# Minibinder mutations against a Caudoviricetes coil containing protein

The target was a coil containing protein from unclassified Caudoviricetes.

Target sequence: MKRYPATVVDYPKFYYAARRGGGSDIEWIRGQLSRLDRENRAIACEIYEDKYLNLFNQGRYLEAREAANRWLIEFASEYGISKKEMEEVKVSEKTRKRIFEMIERIKSMKPRAKTILELHRESMKGKGRI

Starting binder: SSEELEEEIEAAQAELIDNIFNLLYVHARSQKKPPPGAASPPKPNRPASKEELEEAEREFQASYDRFKRLLALQ

Backbone model:
């Protein structure tokens, strides 16, 4: 089975992330993606990025967030396992501990897309001033 | 080099996250029994086989081990 390209593996590269302390949508997005099989996760990431960047690059930041997230909910509802079914998932205690350990470790690491979004936002702010 | 290690860590992280999602998805499928003859959607919603569960577990364990090994090299 062929692996995803690194640019679209497991979550979109571009998504809403507020400034420091304001949070981001990445955990919510990962939650929706976990409802999908591997192939549909790759498809969802590509489409999410396109919808987000299309509006983001026009300066329509709130609309970009809303459009991408609304689309993802609809896609995951149509092609995924229900939220109730995912909430009832059980794995072995060993596996659950390892998953939790890694999720917490990854949450402490800065996502690359958040850094790009911050730089892009700063660039857009400075555009209207000298 | 440090830049090559950071790139390899990022790739391993992405692979690990993908394998975590896949493992959870396969487990959810294995625990679901849609009623036969219900107007089931055409999308794949079949129970996962034992082989699918074992493969997802092996992939998760391999990526977990690789990610931890790479972090220890930092």
């Amino acid at each position: 089975m062929k692996r995803y390209p690194a640019t679209v593996v497991d979550y979109p590269k571009f998504y809403y992330a507020a400034r420091r302390g304001g949070g981001s949508d990445i955990e919510w997005i990962r939650g929706q993606l976990s409802r999908l099989d591997r192939e549909n996760r790759a498809i969802a990431c590509e489409i999410y990025e396109d919808k987000y960047l299309n509006l983001f690059n026009q300066g329509r930041y709130l609309e970009a967030r809303e459009a991408a997230n609304r689309w993802l909910i609809e896609f995951a509802s149509e092609y995924g396992i229900s939220k109730k079914e995912m909430e009832e998932v059980k794995v072995s205690e060993k596996t659950r501990k390892r998953i939790f350990e890694m999720i917490e470790r990854i949450k402490s690491m800065k996502p690359r897309a958040k850094t790009i979004l911050e730089l892009h936002r700063e660039s857009m702010k400075g555009k209207g001033r000298i | 080099s440090s830049e090559e290690l950071e790139e390899e860590i990022e790739a391993a992280q992405a692979e690990l996250i993908d394998n975590i999602f896949n493992l959870l998805y396969v487990h959810a499928r294995s625990q679901k029994k849609p009623p036969p003859g219900a107007a089931s959607p055409p999308k794949p919603n079949r129970p996962a086989s034992k082989e699918e569960l074992e493969e997802a577990e092996r992939e998760f364990q391999a990526s977990y081990d690789r990610f931890k090994r790479l972090l220890a090299l930092q």

All structures and binding effects described here were computed rather than measured.

## Helix 1 and the neighbouring face of helix 2

The mutation I17L, in binder helix 1, improved predicted target engagement relative to the starting design. Ile17 had rested against target Asp10 and Ile106, whereas leucine met target Ile106 and Leu119 in a shifted pose. Its more hydrophobic surroundings may explain the gain. This mutant became the parent, the design on which further mutations were made.

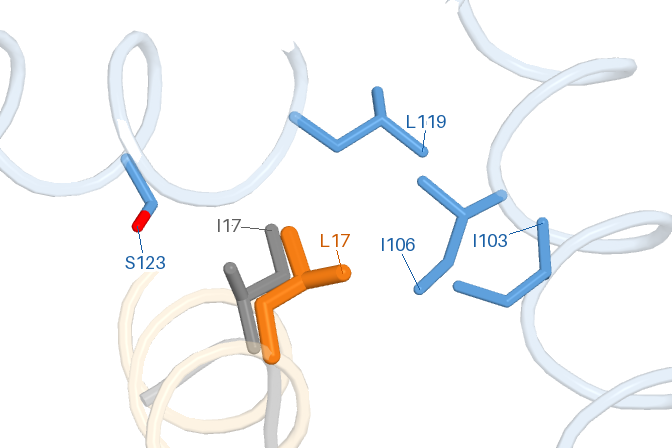
I17L near target Ile106 and Leu119, with the old binder overlaid on the new pose (old side chain gray, new orange, target residues blue). In every panel, a dashed line is a polar contact in that particular model; only those that persist from model to model count as bonds in the text.

Carrying N22F in helix 1 and F60L and F67W in helix 2, the binder was predicted to bind more weakly than the parent. Position 22 stayed against target Arg38, position 60 traded target Arg98 and Ile99 for Met102, and Trp67 left target Met102 to lie on Arg105, Ile106 and Met109. The pose also moved, and no single mutation could be blamed.

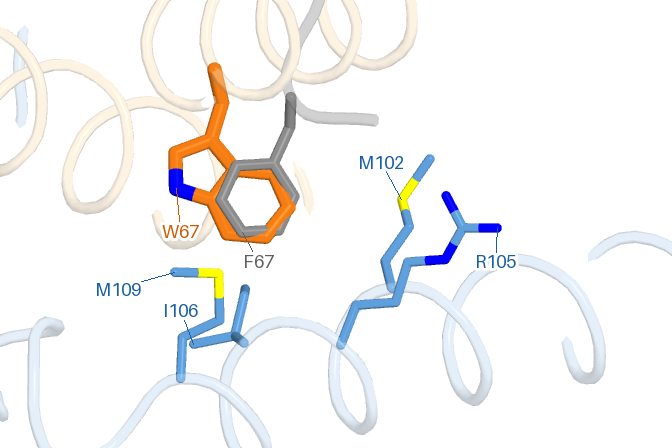
F67W beside target Met102, Arg105, Ile106 and Met109.

The computed verdict on F21M, in helix 1, was reduced binding. Phe21 had touched a broad target patch including Leu36, Ile81, Met86, Leu117 and His120, of which methionine only grazed Met86. A flexible chain apparently could not replace the ring, despite new contacts elsewhere.

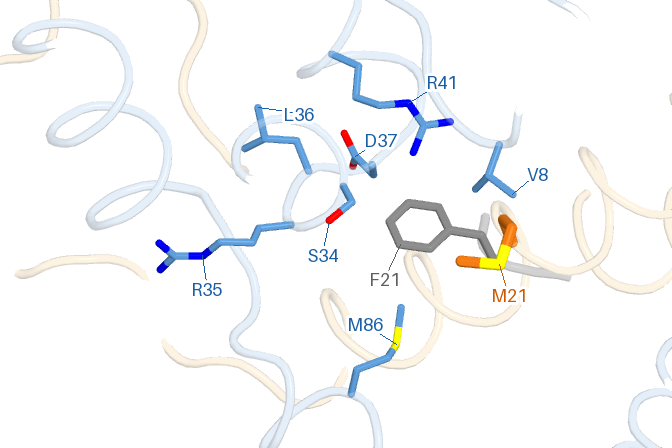
F21M near target Ser34, Arg35, Leu36 and Met86.

Y25A, one turn further along, improved modelled engagement. Tyr25 had contacted target Leu36, Asp37 and Ile81 and hydrogen-bonded to the Tyr79 backbone; alanine kept only the first two. However, binder Leu17 and Phe21 now reached target Ile116, and binder Asn22 bonded to the backbone of target Arg38. Removing the ring may have let the helix settle better. This mutant became the parent.

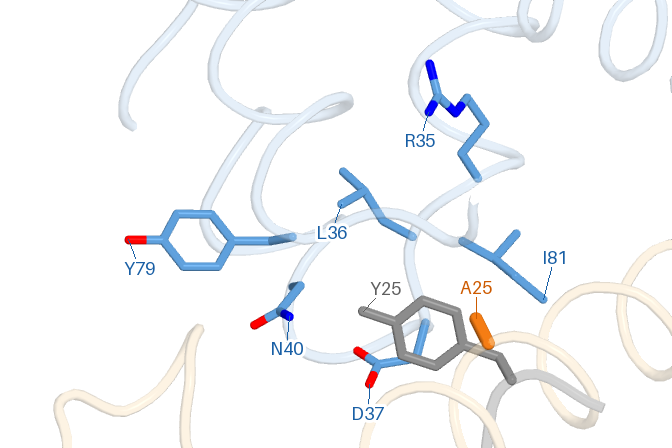
Y25A beside target Leu36, Asp37, Tyr79 and Ile81.

## The connecting loop and its flanking helices

With N45I in its loop, the binder matched the parent in predicted strength. Isoleucine kept asparagine's contact with target Tyr79 and added Asn40, a polar partner that probably offered it little.

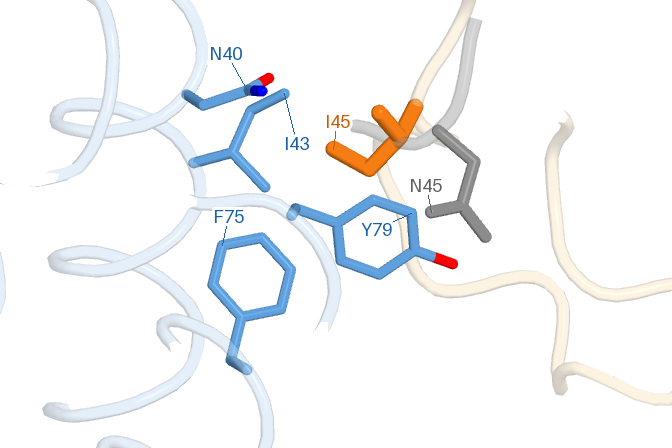
N45I near target Asn40 and Tyr79, with the old binder overlaid on the new pose.

For F21S, Q31V and K68R together, the prediction was greatly reduced binding. Ser21 touched target Ser34 in place of Ile116, Leu117 and His120. Val31 lost glutamine's faint contacts at the end of helix 1, while Arg68 in helix 2 preserved the salt bridge to target Glu101. Losing the aromatic ring was a plausible cause, though it was not isolated here.

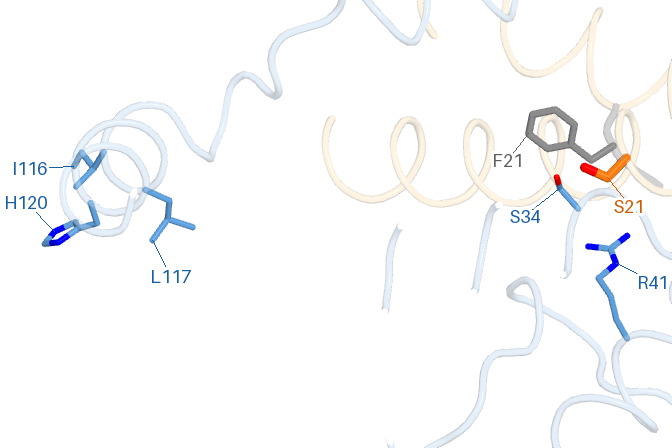
F21S among target Ser34, Ile116, Leu117 and His120.

Q61L, in helix 2, reduced predicted engagement. Gln61 had hydrogen-bonded to target Thr95 and Arg98, whereas leucine could only lean on Arg98, suggesting that this site rewards a polar side chain.

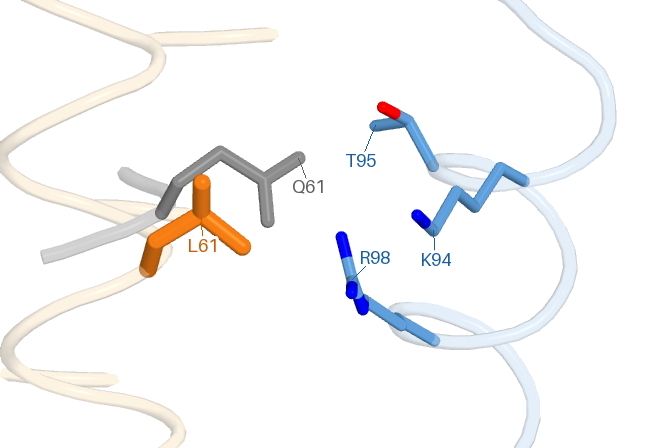
Q61L beside target Thr95 and Arg98.

Carrying E7D, early in helix 1, the binder was expected to bind about as well as the parent. Glu7 had no lasting target partner, and aspartate formed a salt bridge with target Arg112. Such peripheral ion pairs often add little because water competes for both charges.

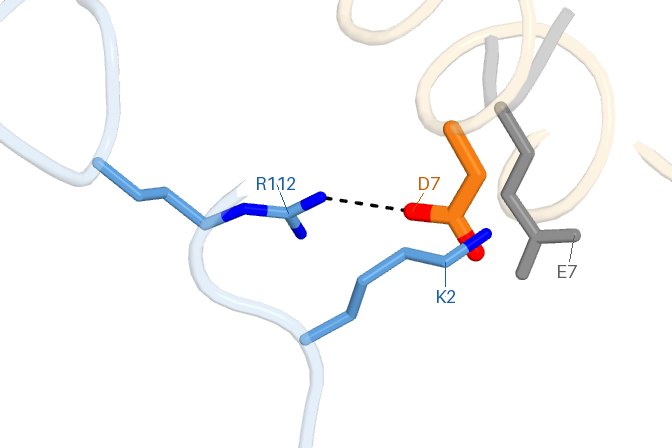
E7D near target Lys2 and Arg112.

## The middle and end of helix 1

The modelled verdict on N22Q was reduced binding. Like asparagine, glutamine lay against target Arg38 and bonded to its backbone, but binder Leu17, Ala25 and Val26 lost their respective contacts with target Ile116, Leu36 and Asp37. The extra methylene may have nudged the helix out of place.

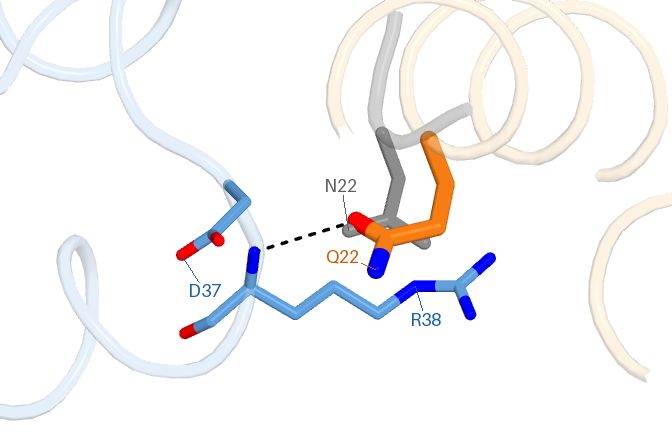
N22Q beside target Asp37 and Arg38.

A25T sharply reduced computed engagement. Threonine kept target Asp37 and exchanged Leu36 for Ile81. Two contacts that had arrived with alanine disappeared: binder Leu17 on target Ile116, and the bond from binder Asn22 to the target backbone. A β-branched residue probably fitted this close approach poorly.

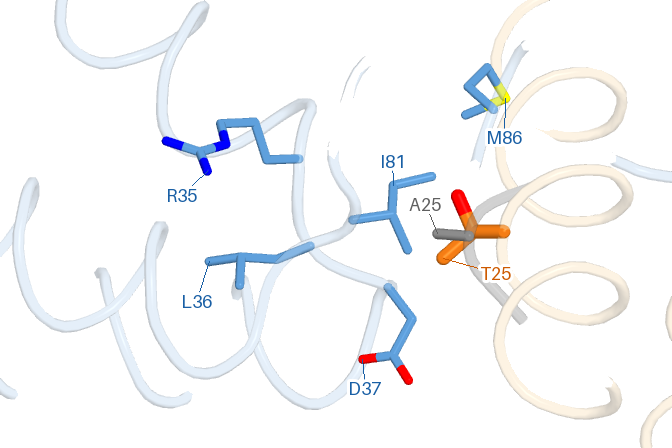
A25T beside target Leu36, Asp37 and Ile81.

With A28I, the predicted interaction was weaker than the parent's. Isoleucine added target Val89 to alanine's contacts with Ile81 and Glu85, yet binder Leu17 and Asn22 suffered the same losses as with A25T. Extra local packing seemed to cost fit along the helix.

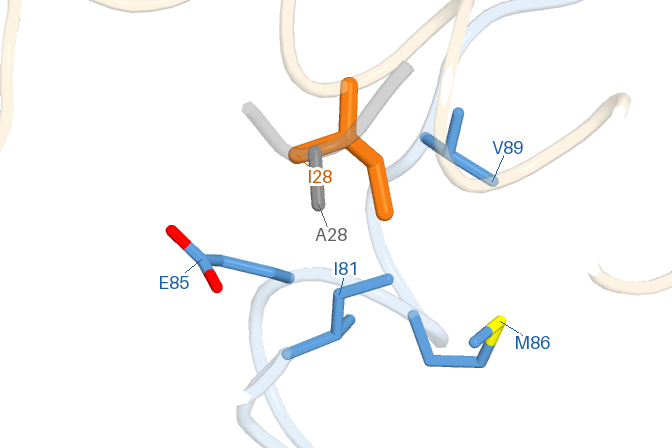
A28I beside target Ile81, Glu85 and Val89.

F21M, now on the parent containing Ala25, again gave reduced predicted binding. Methionine retained target Ile116 and His120 and swapped Leu117 for Met86, while binder Ala25 and Ala28 each lost a contact. Reaching similar partners was apparently no substitute for a flat, rigid ring.

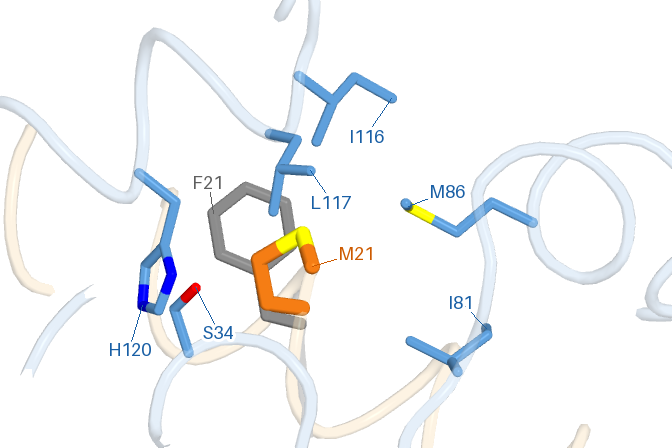
F21M among target Met86, Ile116, Leu117 and His120.

N19G left modelled engagement comparable to the parent's. Asparagine's hydrogen bond to target Arg38 gave way to a glancing contact, so that bond appeared dispensable.

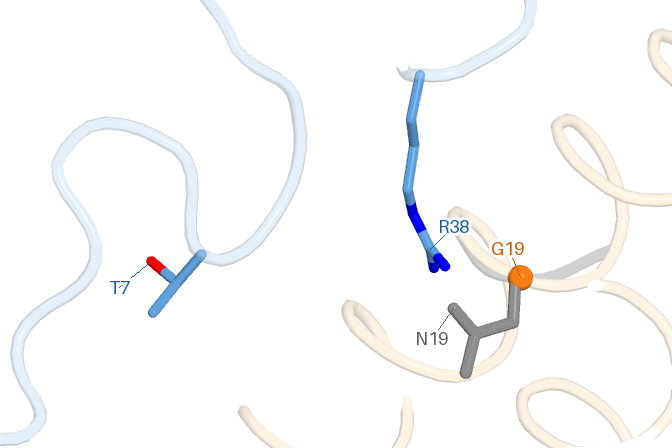
N19G near target Thr7 and Arg38.

## Helix 2 and the adjoining face of helix 1

Carrying R66K in helix 2, the binder matched the parent in computed strength. Neither side chain held a persistent target contact, and the charge was conserved.

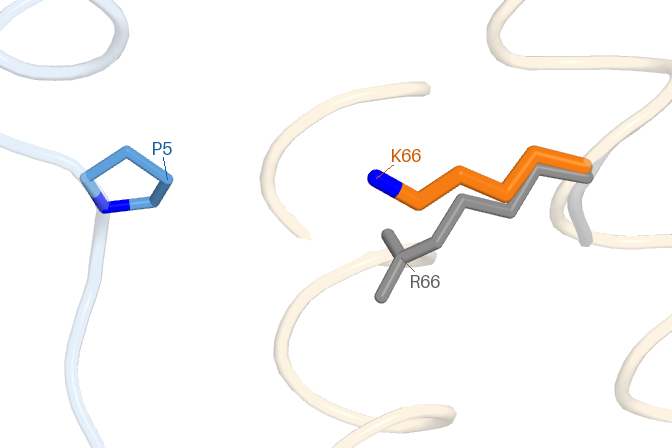
R66K with target Pro5.

The predicted verdict on E57M, also in helix 2, was greatly reduced binding. Glu57 had packed against target Thr95 and formed a hydrogen bond that methionine is poorly suited to replace. The mutant could not be placed reliably on the target, so the structural cause remained uncertain.

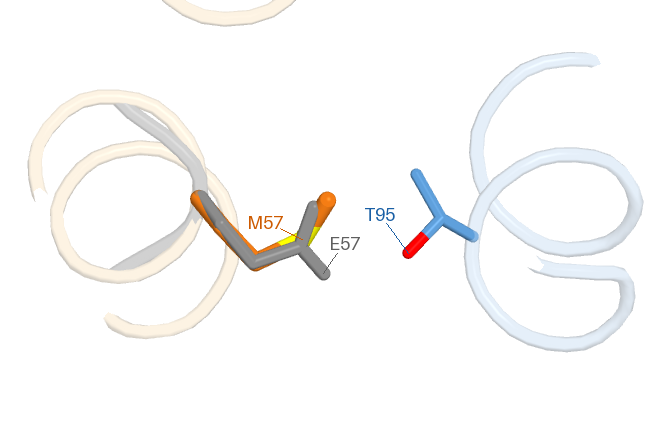
E57M near target Thr95, with the mutant overlaid on the parent's pose.

Together, L23F, A25G and Q61E greatly reduced expected engagement. In helix 1, Phe23 pressed on target Val91, Thr95 and Ile99, where leucine had hardly reached, while Gly25 only brushed the surface. Glu61 replaced glutamine's hydrogen bonds with a salt bridge to target Arg98, and binder Glu57 lost its bond to target Thr95. Glycine's tendency to loosen helices may have contributed, but the effects could not be separated.

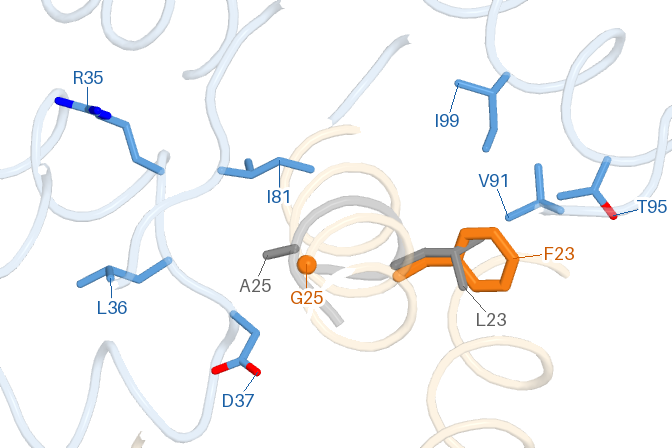
L23F and A25G near target Leu36, Asp37, Val91, Thr95 and Ile99.

With A25L, Q31L and F67Y, the modelled interaction was far weaker than the parent's. Leu25 added target Arg35 and Ile81, Leu31 settled on target Glu88, and Tyr67 gained a hydrogen bond to target Arg105. Meanwhile, binder Leu17 lost target Ile116 and binder Ala28 lost target Glu85. Crowding at position 25 would fit the tyrosine and threonine results, although the other mutations might also have mattered.

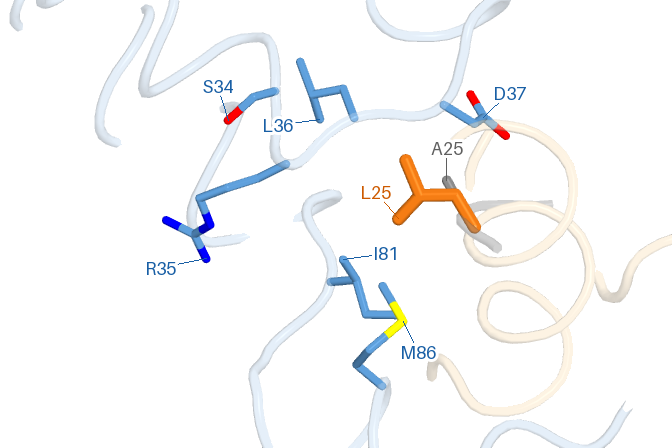
A25L beside target Arg35, Leu36, Asp37 and Ile81.

## The loop and the early part of helix 1

For Q13A in helix 1 with K32R and P44F in the loop, the computed verdict was improved binding. Ala13 kept glutamine's contacts with target Ile106 and Met109. Where Lys32 had only skimmed the target, arginine formed a salt bridge with target Glu85 and hydrogen bonds to the backbone of Tyr79 and Gly80. Phe44 retained proline's backbone bond to target Asn40 and its contacts with Phe75 and Tyr79, and added Ile43.

Arginine's multiple hydrogen-bond donors and phenylalanine's larger nonpolar surface may have anchored the loop, but no mutation was tested alone. All three were carried into the new parent.

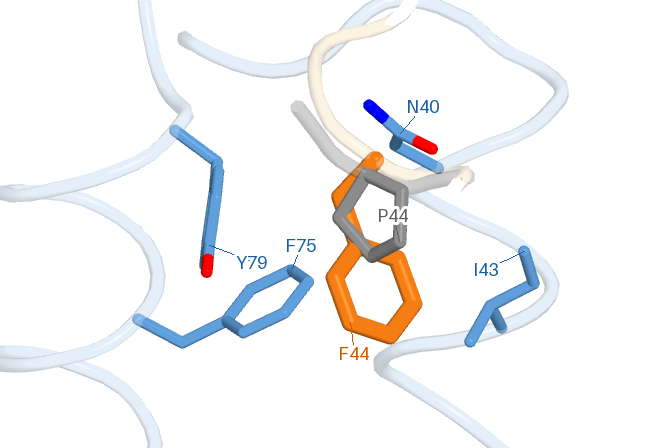
P44F beside target Asn40, Ile43, Phe75 and Tyr79.

R46K, in the loop, left predicted engagement about the same. Lysine lost arginine's salt bridge to target Glu39, suggesting that the pair contributed little. The parent was retained.

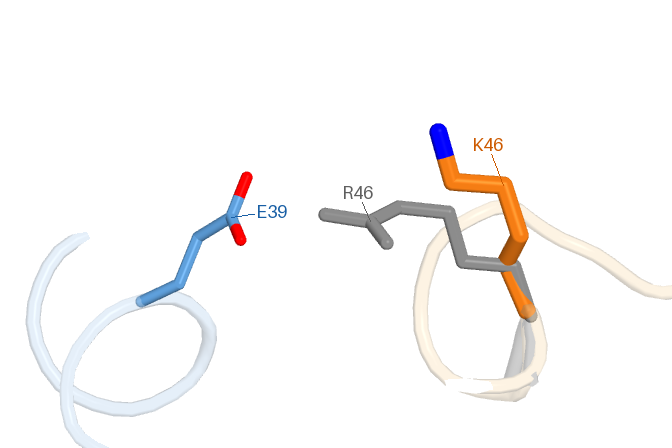
R46K near target Glu39.

## The whole interface

The best design carried Q13A, I17L, Y25A, K32R and P44F. It was predicted to bind far better than the starting binder, with a confidently modelled interface.

Final binder: SSEELEEEIEAAAAELLDNIFNLLAVHARSQRKPPPGAASPPKFNRPASKEELEEAEREFQASYDRFKRLLALQ

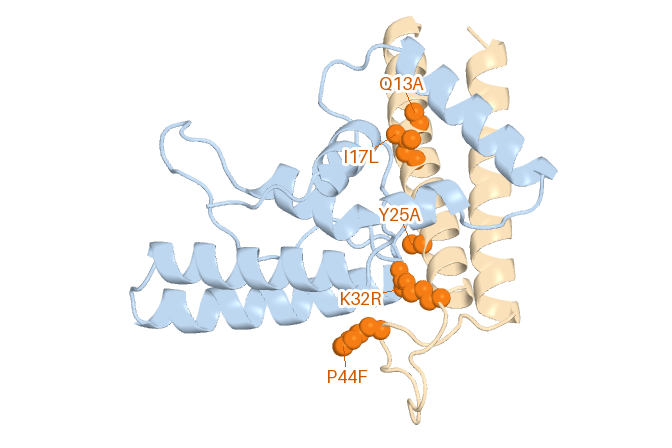
The final complex, with the target pale blue, the binder pale orange and side chains that differ from the start as orange spheres.

The predictions favored a hydrophobic face on binder helix 1, with leucine at 17 against target Ile106, Ile116 and Leu117, and phenylalanine at 21 against target Ile116, Leu117 and His120. Nearby, they preferred compact residues: asparagine at 22 for the backbone of target Arg38, and alanine at 25 and 28.

On helix 2, they favored keeping the hydrogen-bonding Glu57 and Gln61 opposite target Thr95 and Arg98. In the loop, arginine at 32 by target Glu85 and phenylalanine at 44 by target Ile43, Phe75 and Tyr79 were favored as a set with binder Ala13. The substitutions tried at binder positions 7, 19, 45, 46 and 66 made little difference.

The predictions argued against replacing the ring at 21, enlarging 22, 25 or 28, and making 57 or 61 nonpolar. Larger side chains often gained local contacts while the design fared worse, so the fit of the whole helix appeared to matter more than the contacts of any added group.